# Designing a minibinder for a bacterial putative pyridoxamine 5'-phosphate oxidase domain protein

Target: MAIQLSDEVKELLQDKDTFKVLATTGEDGVPHVVIKGTLHVGEDGNLVYLELLESSQTNKNLVRSIWFDRKVAVALQGKEGESYQIIGKPVRALITGPVFQKYYVSIRERLGDVDLATIWIIEPEKVTDQRYSARRREEEALHPTFIHLDRLAKRI

Starting minibinder, 65 residues: MSPHIRRMIEFLAQFLEDLEASYGNSGEAIEEVPRTFRRLAKRVAPDLSEEDIDFVEEEALERLR

Structure prediction before any mutation:
């Protein structure tokens, strides 16, 4: 089910210093994980990914994800230690048309002599705060006994 | 109809609609999209039969008209 990204996550996606990773899978089920600097958030709140290479494994996996109803994951690491995983669903590929032409001009202005193969629209479905402090607080709330076992074992 | 065949039809129909919006209903452009799609289908879903790919193409073109 599609969700709205929080303002913090949107700001991370628009920040050029954010480390952005896209994870996809193909027919063999092997994870394919690549740094994707062209990931950002579009006007409708969906994720947008600009694929420059038609033959890339990422592009192939995204086509397959639409056809076979598979999810993808995005990892974000911000400069202040922000850490998120976004689970999403690819819903559209653009290879021509007015929106594609706008991005084509824009990416060539920014990057020079490159081609644009596909624009991917990905609907976010779930966001998880992956900071250790956030995960530790959740762990303590769910299973506090295990957190303390080493401390008990070390005492006398 | 299997769910992935339906999604493939929608996928190709969307490409054809985007092509029409960009270039009009040009005969040359319309012919190129199905050839590209067939190559893509063989790479992405190599187990699909030629009949399934033909069906997807026929249905997507019907929707353009």
């Amino acid at each position: 089910m599609a969700i709205q990204l929080s303002d913090e996550v949107k700001e991370l996606l628009q920040d050029k210093d954010t480390f952005k990773v896209l994870a996809t899978t193909g027919e063999d089920g092997v994870p394919h994980v690549v740094i994707k600097g062209t990931l950002h958030v579009g006007e409708d709140g969906n994720l947008v990914y600009l694929e420059l290479l038609e033959s890339s494994q990422t592009n192939k996996n995204l086509v397959r994800s639409i056809w076979f109803d598979r999810k993808v994951a995005v990892a974000l690491q911000g400069k202040e230690g922000e850490s998120y995983q976004i689970i999403g669903k690819p819903v559209r590929a653009l290879i021509t048309g007015p929106v594609f032409q706008k991005y084509y001009v824009s990416i060539r202005e920014r990057l020079g002599d490159v081609d644009l193969a596909t624009i991917w629209i990905i609907e976010p479905e779930k966001v998880t705060d992956q900071r250790y402090s956030a995960r530790r607080r959740e762990e303590e709330a769910l299973h506090p006994t295990f957190i303390h076992l080493d401390r008990l074992a070390k005492r006398i | 109809m299997s769910p992935h065949i339906r999604r493939m039809i929608e996928f190709l129909a969307q490409f054809l609609e985007d092509l029409e919006a960009s270039y009009g209903n040009s005969g040359e452009a319309i012919e190129e999209v199905p050839r590209t799609f067939r190559r893509l289908a063989k790479r992405v879903a190599p187990d699909l039969s030629e009949e399934d790919i033909d069906f997807v193409e026929e249905e997507a073109l019907e929707r353009l008209r």

The site includes a helical stretch of the target bearing V63, I66, W67 and F68, a strand bearing R92 and A93, and loops at E54–S56 and I95–G97. The binder meets it with two helices and neighbouring loops. All structures and effects described here come from computed models assessed at the interface, and none is measured. Each variant is compared with the parent sequence, the best design up to that point.

## L40->K

With L40->K, predicted binding suffers greatly. In the parent, this leucine on the binder's second helix rests against the target's V63 and W67. The lysine variant yields no reliable binding arrangement, plausibly because a charge is costly to bury against these nonpolar side chains.

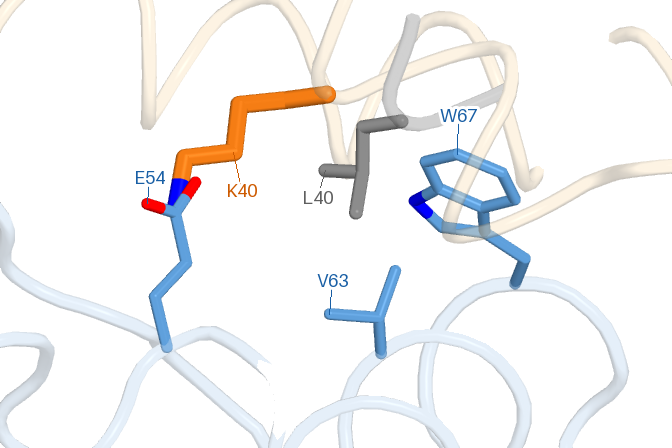
L40->K overlaid on the parent's pose near target E54, V63 and W67, with the old side chain gray, the new one orange and target residues blue. In every panel, a dashed line is a polar contact in that particular model; the text follows the consensus of the predictions, so the two can differ.

## R43->H

Between the parent and the R43->H variant, the models favor neither. The arginine, on the second helix, only grazes the target's S55 and K60, and histidine grazes K60 alone. So marginal a contact appears to leave little to lose. Binder Y23 gains a hydrogen bond to target T96, without evident benefit.

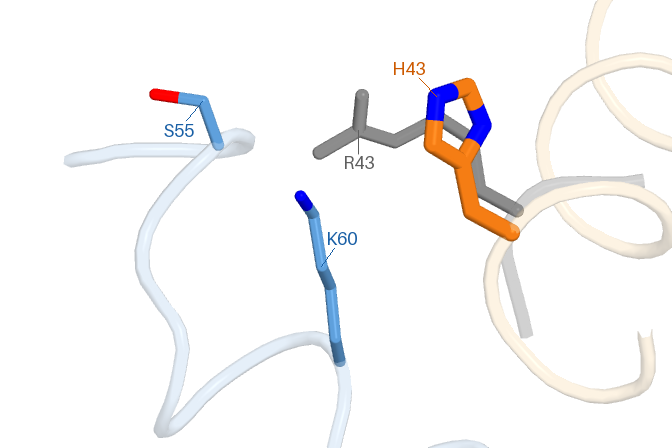
R43->H beside target S55 and K60.

## F11->R

All told, the F11->R variant is predicted to bind far more weakly. The phenylalanine extends from the first helix into a hydrophobic patch formed by the target's V63, I66, W67 and A93. With arginine, no placement of the binder is trustworthy. The patch probably cannot compensate a charged group for the water it must shed.

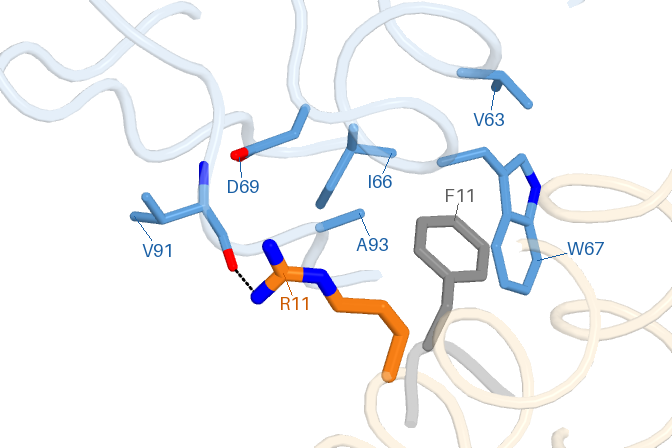
R7's neighbour on the first helix, position 11, shown as F11->R among target V63, I66, W67, D69, V91 and A93.

## R7->K

Following R7->K, the complex shows improved predicted binding. The first-helix arginine lies against target W67, hydrogen-bonds to its backbone and forms a salt bridge with target D69. Lysine keeps only the packing on W67 and sits near the like-charged target K89, so local contacts do not explain the gain.

The benefit may lie elsewhere. Binder A21 now meets target P98, and binder R43 hydrogen-bonds to the backbone of target E54 and S55, although binder L40 and A41 lose contact with W67. K7 is carried forward.

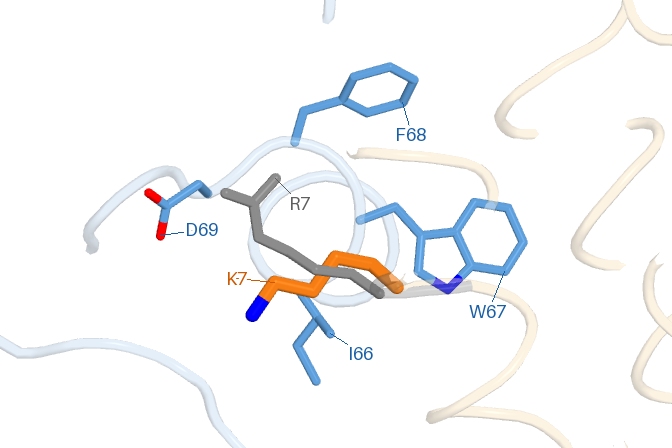
R7->K beside target I66, W67, F68 and D69.

## L40->N

For L40->N, modelled binding falls sharply. Leucine in this parent contacts target V63, whereas asparagine merely brushes target E54 and W67. The binder shifts, losing contacts that include the salt bridge from its R39 to target E54. Together with the lysine result, this suggests that position 40 needs a nonpolar side chain.

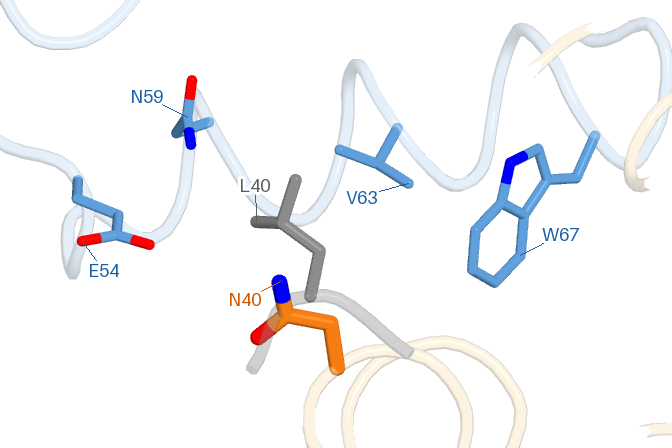
L40->N near target E54, N59, V63 and W67.

## A21->E

Of the parent and the A21->E variant, neither is the better predicted binder. Alanine, at the end of the first helix, touches target P98, and glutamate does the same. The carboxylate can presumably remain in water while the side chain's carbons preserve the contact.

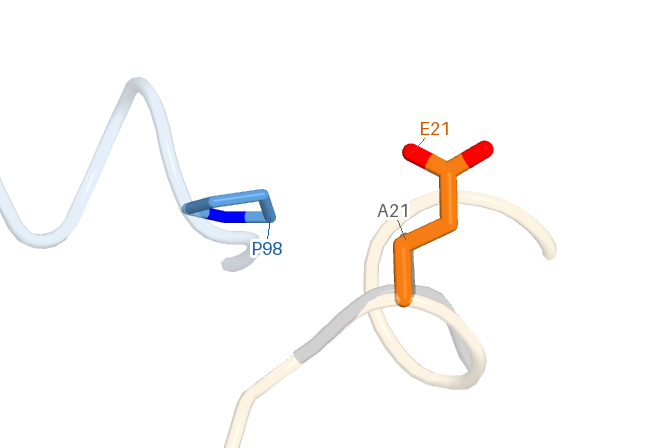
A21->E against target P98.

## S22->Q

Overall, the S22->Q variant is expected to bind much more weakly. This loop serine hydrogen-bonds to the backbone of target G97, and glutamine replaces that bond with simple packing. The second helix gains contacts with target W67 but loses those from its T36 to target I95 and from its R39 and R43 to target E54. The longer side chain may be unable to make the close-range bond, unsettling the wider interface.

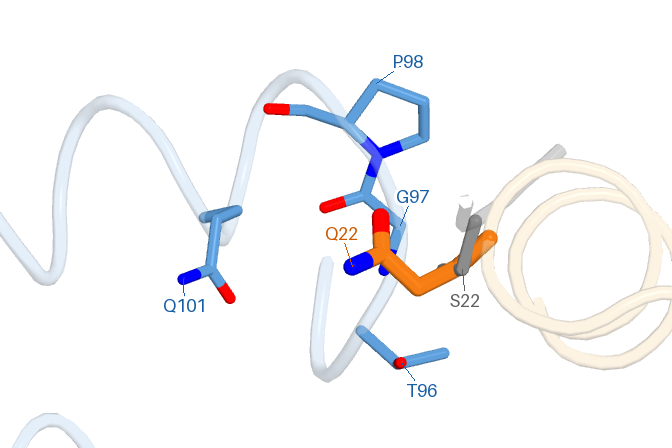
S22->Q near target T96, G97, P98 and Q101.

## R43->M

After R43->M, computed binding is essentially unchanged. In this parent, arginine hydrogen-bonds to the backbone of target E54 and S55, but also lies close to the positive target K60. Methionine retains the packing on S55 and K60 while shedding both the bonds and the repulsion, which may cancel. As with histidine, arginine appears replaceable here.

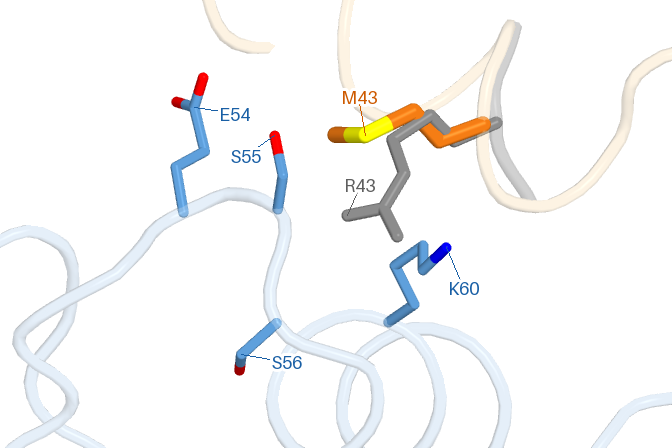
R43->M beside target E54, S55, S56 and K60.

## L19->Y

With L19->Y, predicted binding suffers. The parent's first helix makes a backbone hydrogen bond from this position to target T96. Tyrosine packs against T96 instead, and binder R43 loses its bond to the backbone of target E54. The bulky ring may hinder a close approach to the target loop.

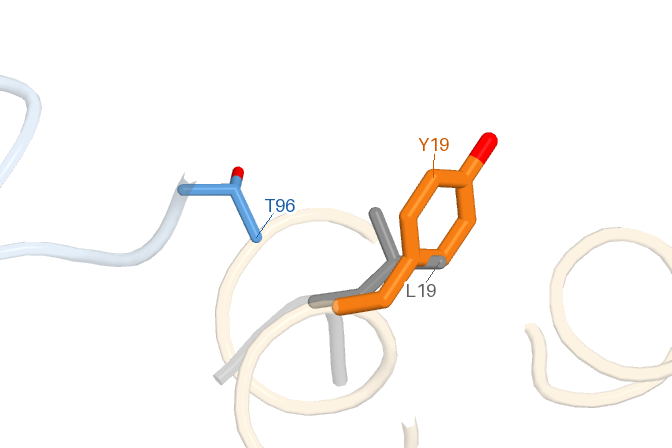
L19->Y against target T96.

## L19->S

Between the parent and the L19->S variant, predicted binding is about equal. Serine also gives up the backbone bond and hardly reaches target T96. Binder R43 meanwhile trades a bond to target S55 for a salt bridge with target E54. Since the backbone bond can go without penalty, tyrosine's cost more likely reflects its size.

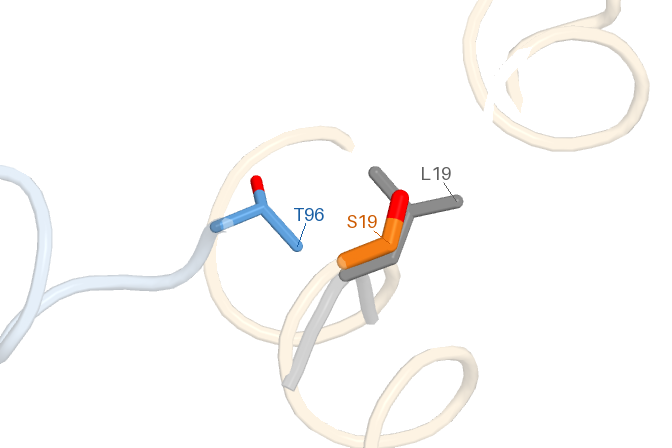
L19->S near target T96.

## D18->P

On balance, the D18->P variant binds far more weakly in the models. The first-helix aspartate forms a salt bridge with target R92, while proline only contacts target T96. Binder A21 and R43 also lose contacts. Proline both removes the charge and lacks the amide hydrogen that sustains a helix, and this variant cannot separate the two effects.

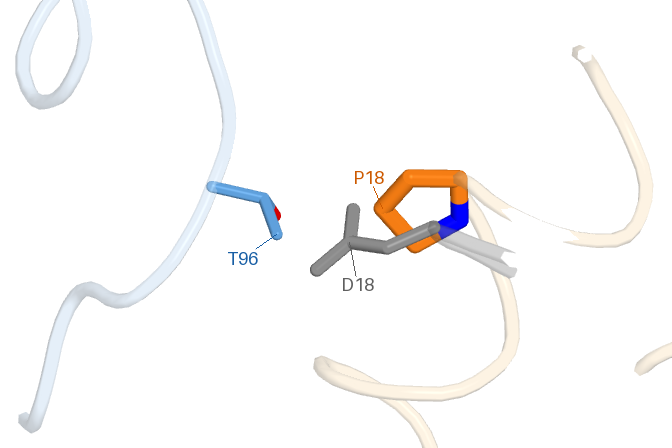
D18->P near target T96, with the parent binder overlaid on the new pose.

## A45->I

Following A45->I, the complex shows stronger predicted binding. Alanine, in the loop after the second helix, scarcely reaches target W67. Isoleucine lies against both W67 and target F68, and binder A41 regains W67, though binder A21 leaves target P98. The larger hydrocarbon side chain probably covers aromatic surface that alanine leaves open. I45 joins K7 in the parent sequence.

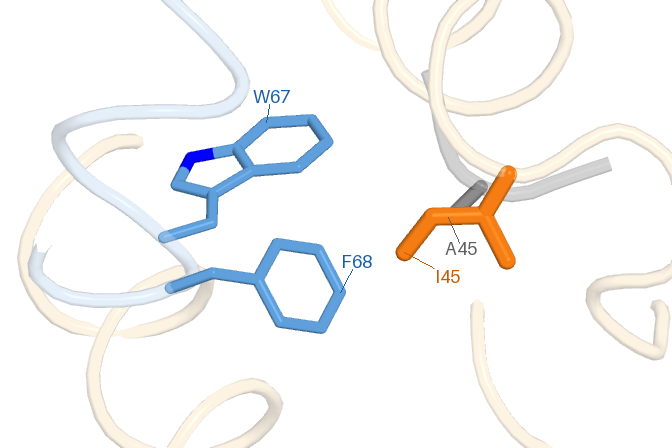
A45->I against target W67 and F68.

## F11->Y

For F11->Y, modelled binding declines. Tyrosine keeps phenylalanine's contacts with target I66, W67 and A93 but loses target V63, and binder A41 parts from W67. The added hydroxyl seems to suit this hydrophobic patch poorly, a milder version of the mismatch inferred for arginine.

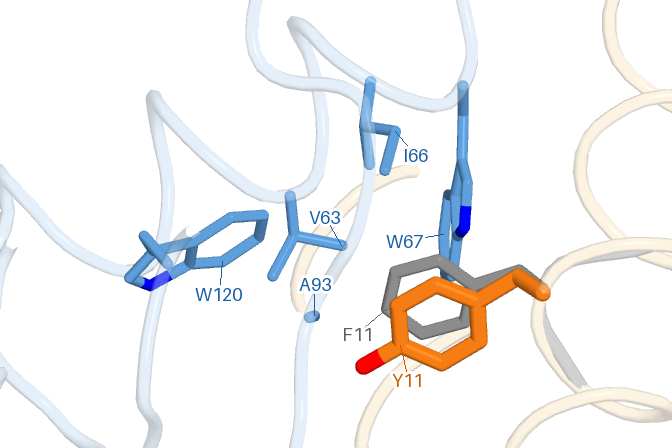
F11->Y among target V63, I66, W67, A93 and W120.

## K7->N

Of the parent and the K7->N variant, neither leads in predicted binding. Asparagine still rests on target W67, hydrogen-bonds to its backbone and to target D69, and removes the positive charge near target K89. Possibly offsetting this, binder F11 loses target V63 and binder A41 loses W67. Position 7 evidently does not require a charge.

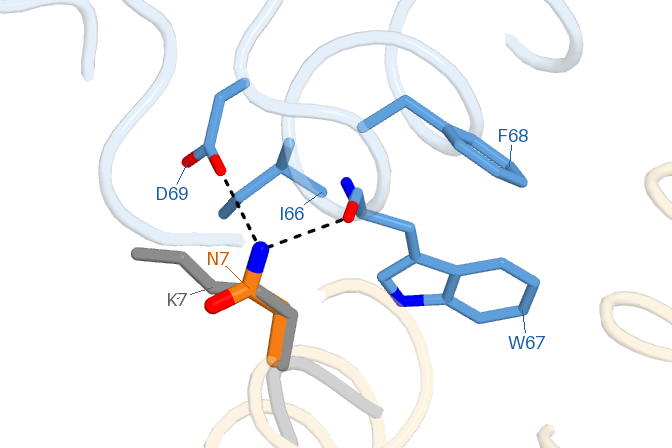
K7->N beside target I66, W67, F68 and D69.

## R39->A

All told, the R39->A variant has much weaker predicted binding. The second-helix arginine pairs with target E54, whereas alanine makes no lasting contact. Binder T36 loses target I95 and binder L19 loses its bond to target T96, while new contacts from binder L40 and V44 fail to compensate. The salt bridge probably helps hold this helix in place.

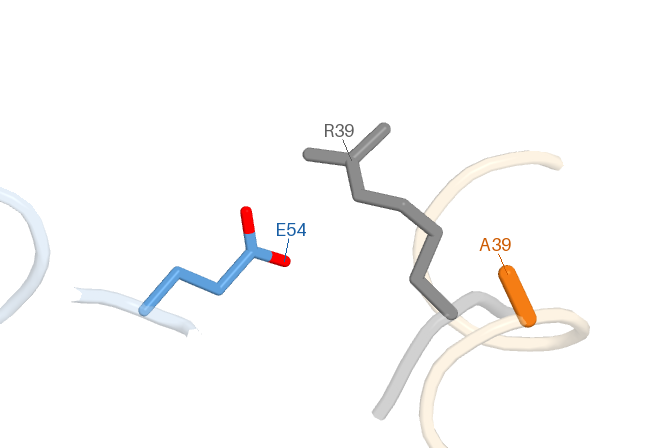
R39->A near target E54.

## M8->L

After M8->L, computed binding is severely impaired. The first-helix methionine lies against target W67, and the leucine variant gives no dependable model of the complex. Both residues are hydrophobic, so shape may be the cause: a flexible, unbranched chain can follow an indole ring where a branched one may not fit.

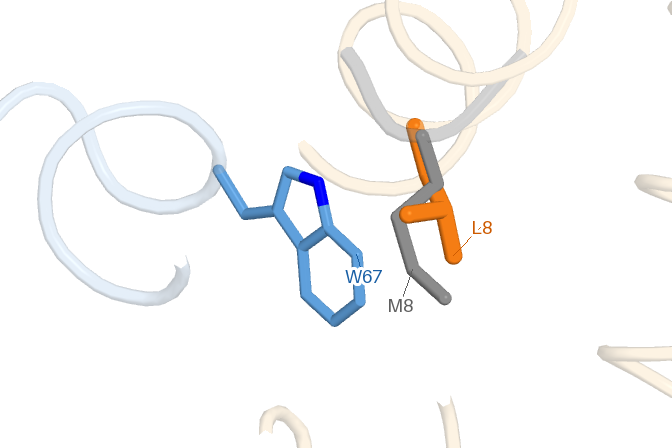
M8->L overlaid on the parent's pose beside target W67.

## The resulting design

The best design carries R7->K/A45->I. It is predicted to bind far better than the starting sequence, and its interface is modelled with confidence.

Final sequence: MSPHIRKMIEFLAQFLEDLEASYGNSGEAIEEVPRTFRRLAKRVIPDLSEEDIDFVEEEALERLR

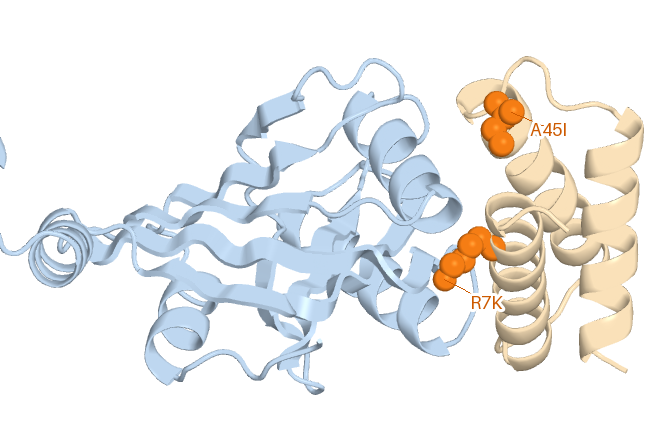
The final complex, with the target pale blue, the binder pale orange and the side chains that differ from the start as orange spheres.

## What this target wants from a binder

The predictions favor a nonpolar face around the target's V63, I66, W67 and F68. On the binder, this means methionine at 8, phenylalanine at 11, leucine at 40 and a larger hydrophobic residue such as isoleucine at 45. Binder F37, A41 and V44 also contact target W67, though their roles are untested.

Around this core, the models favor binder D18 paired with target R92, binder R39 paired with target E54, and a small hydrogen-bonding serine at 22 facing target G97. At binder position 7, lysine is preferred to arginine, and asparagine does about as well as lysine. Positions 21 and 43 tolerate the replacements tried, and 19 accepts serine.

The predictions disfavor polar or charged groups at binder positions 11 and 40, leucine at 8, proline at 18, added bulk at 19 or 22, and loss of the arginine side chain at 39.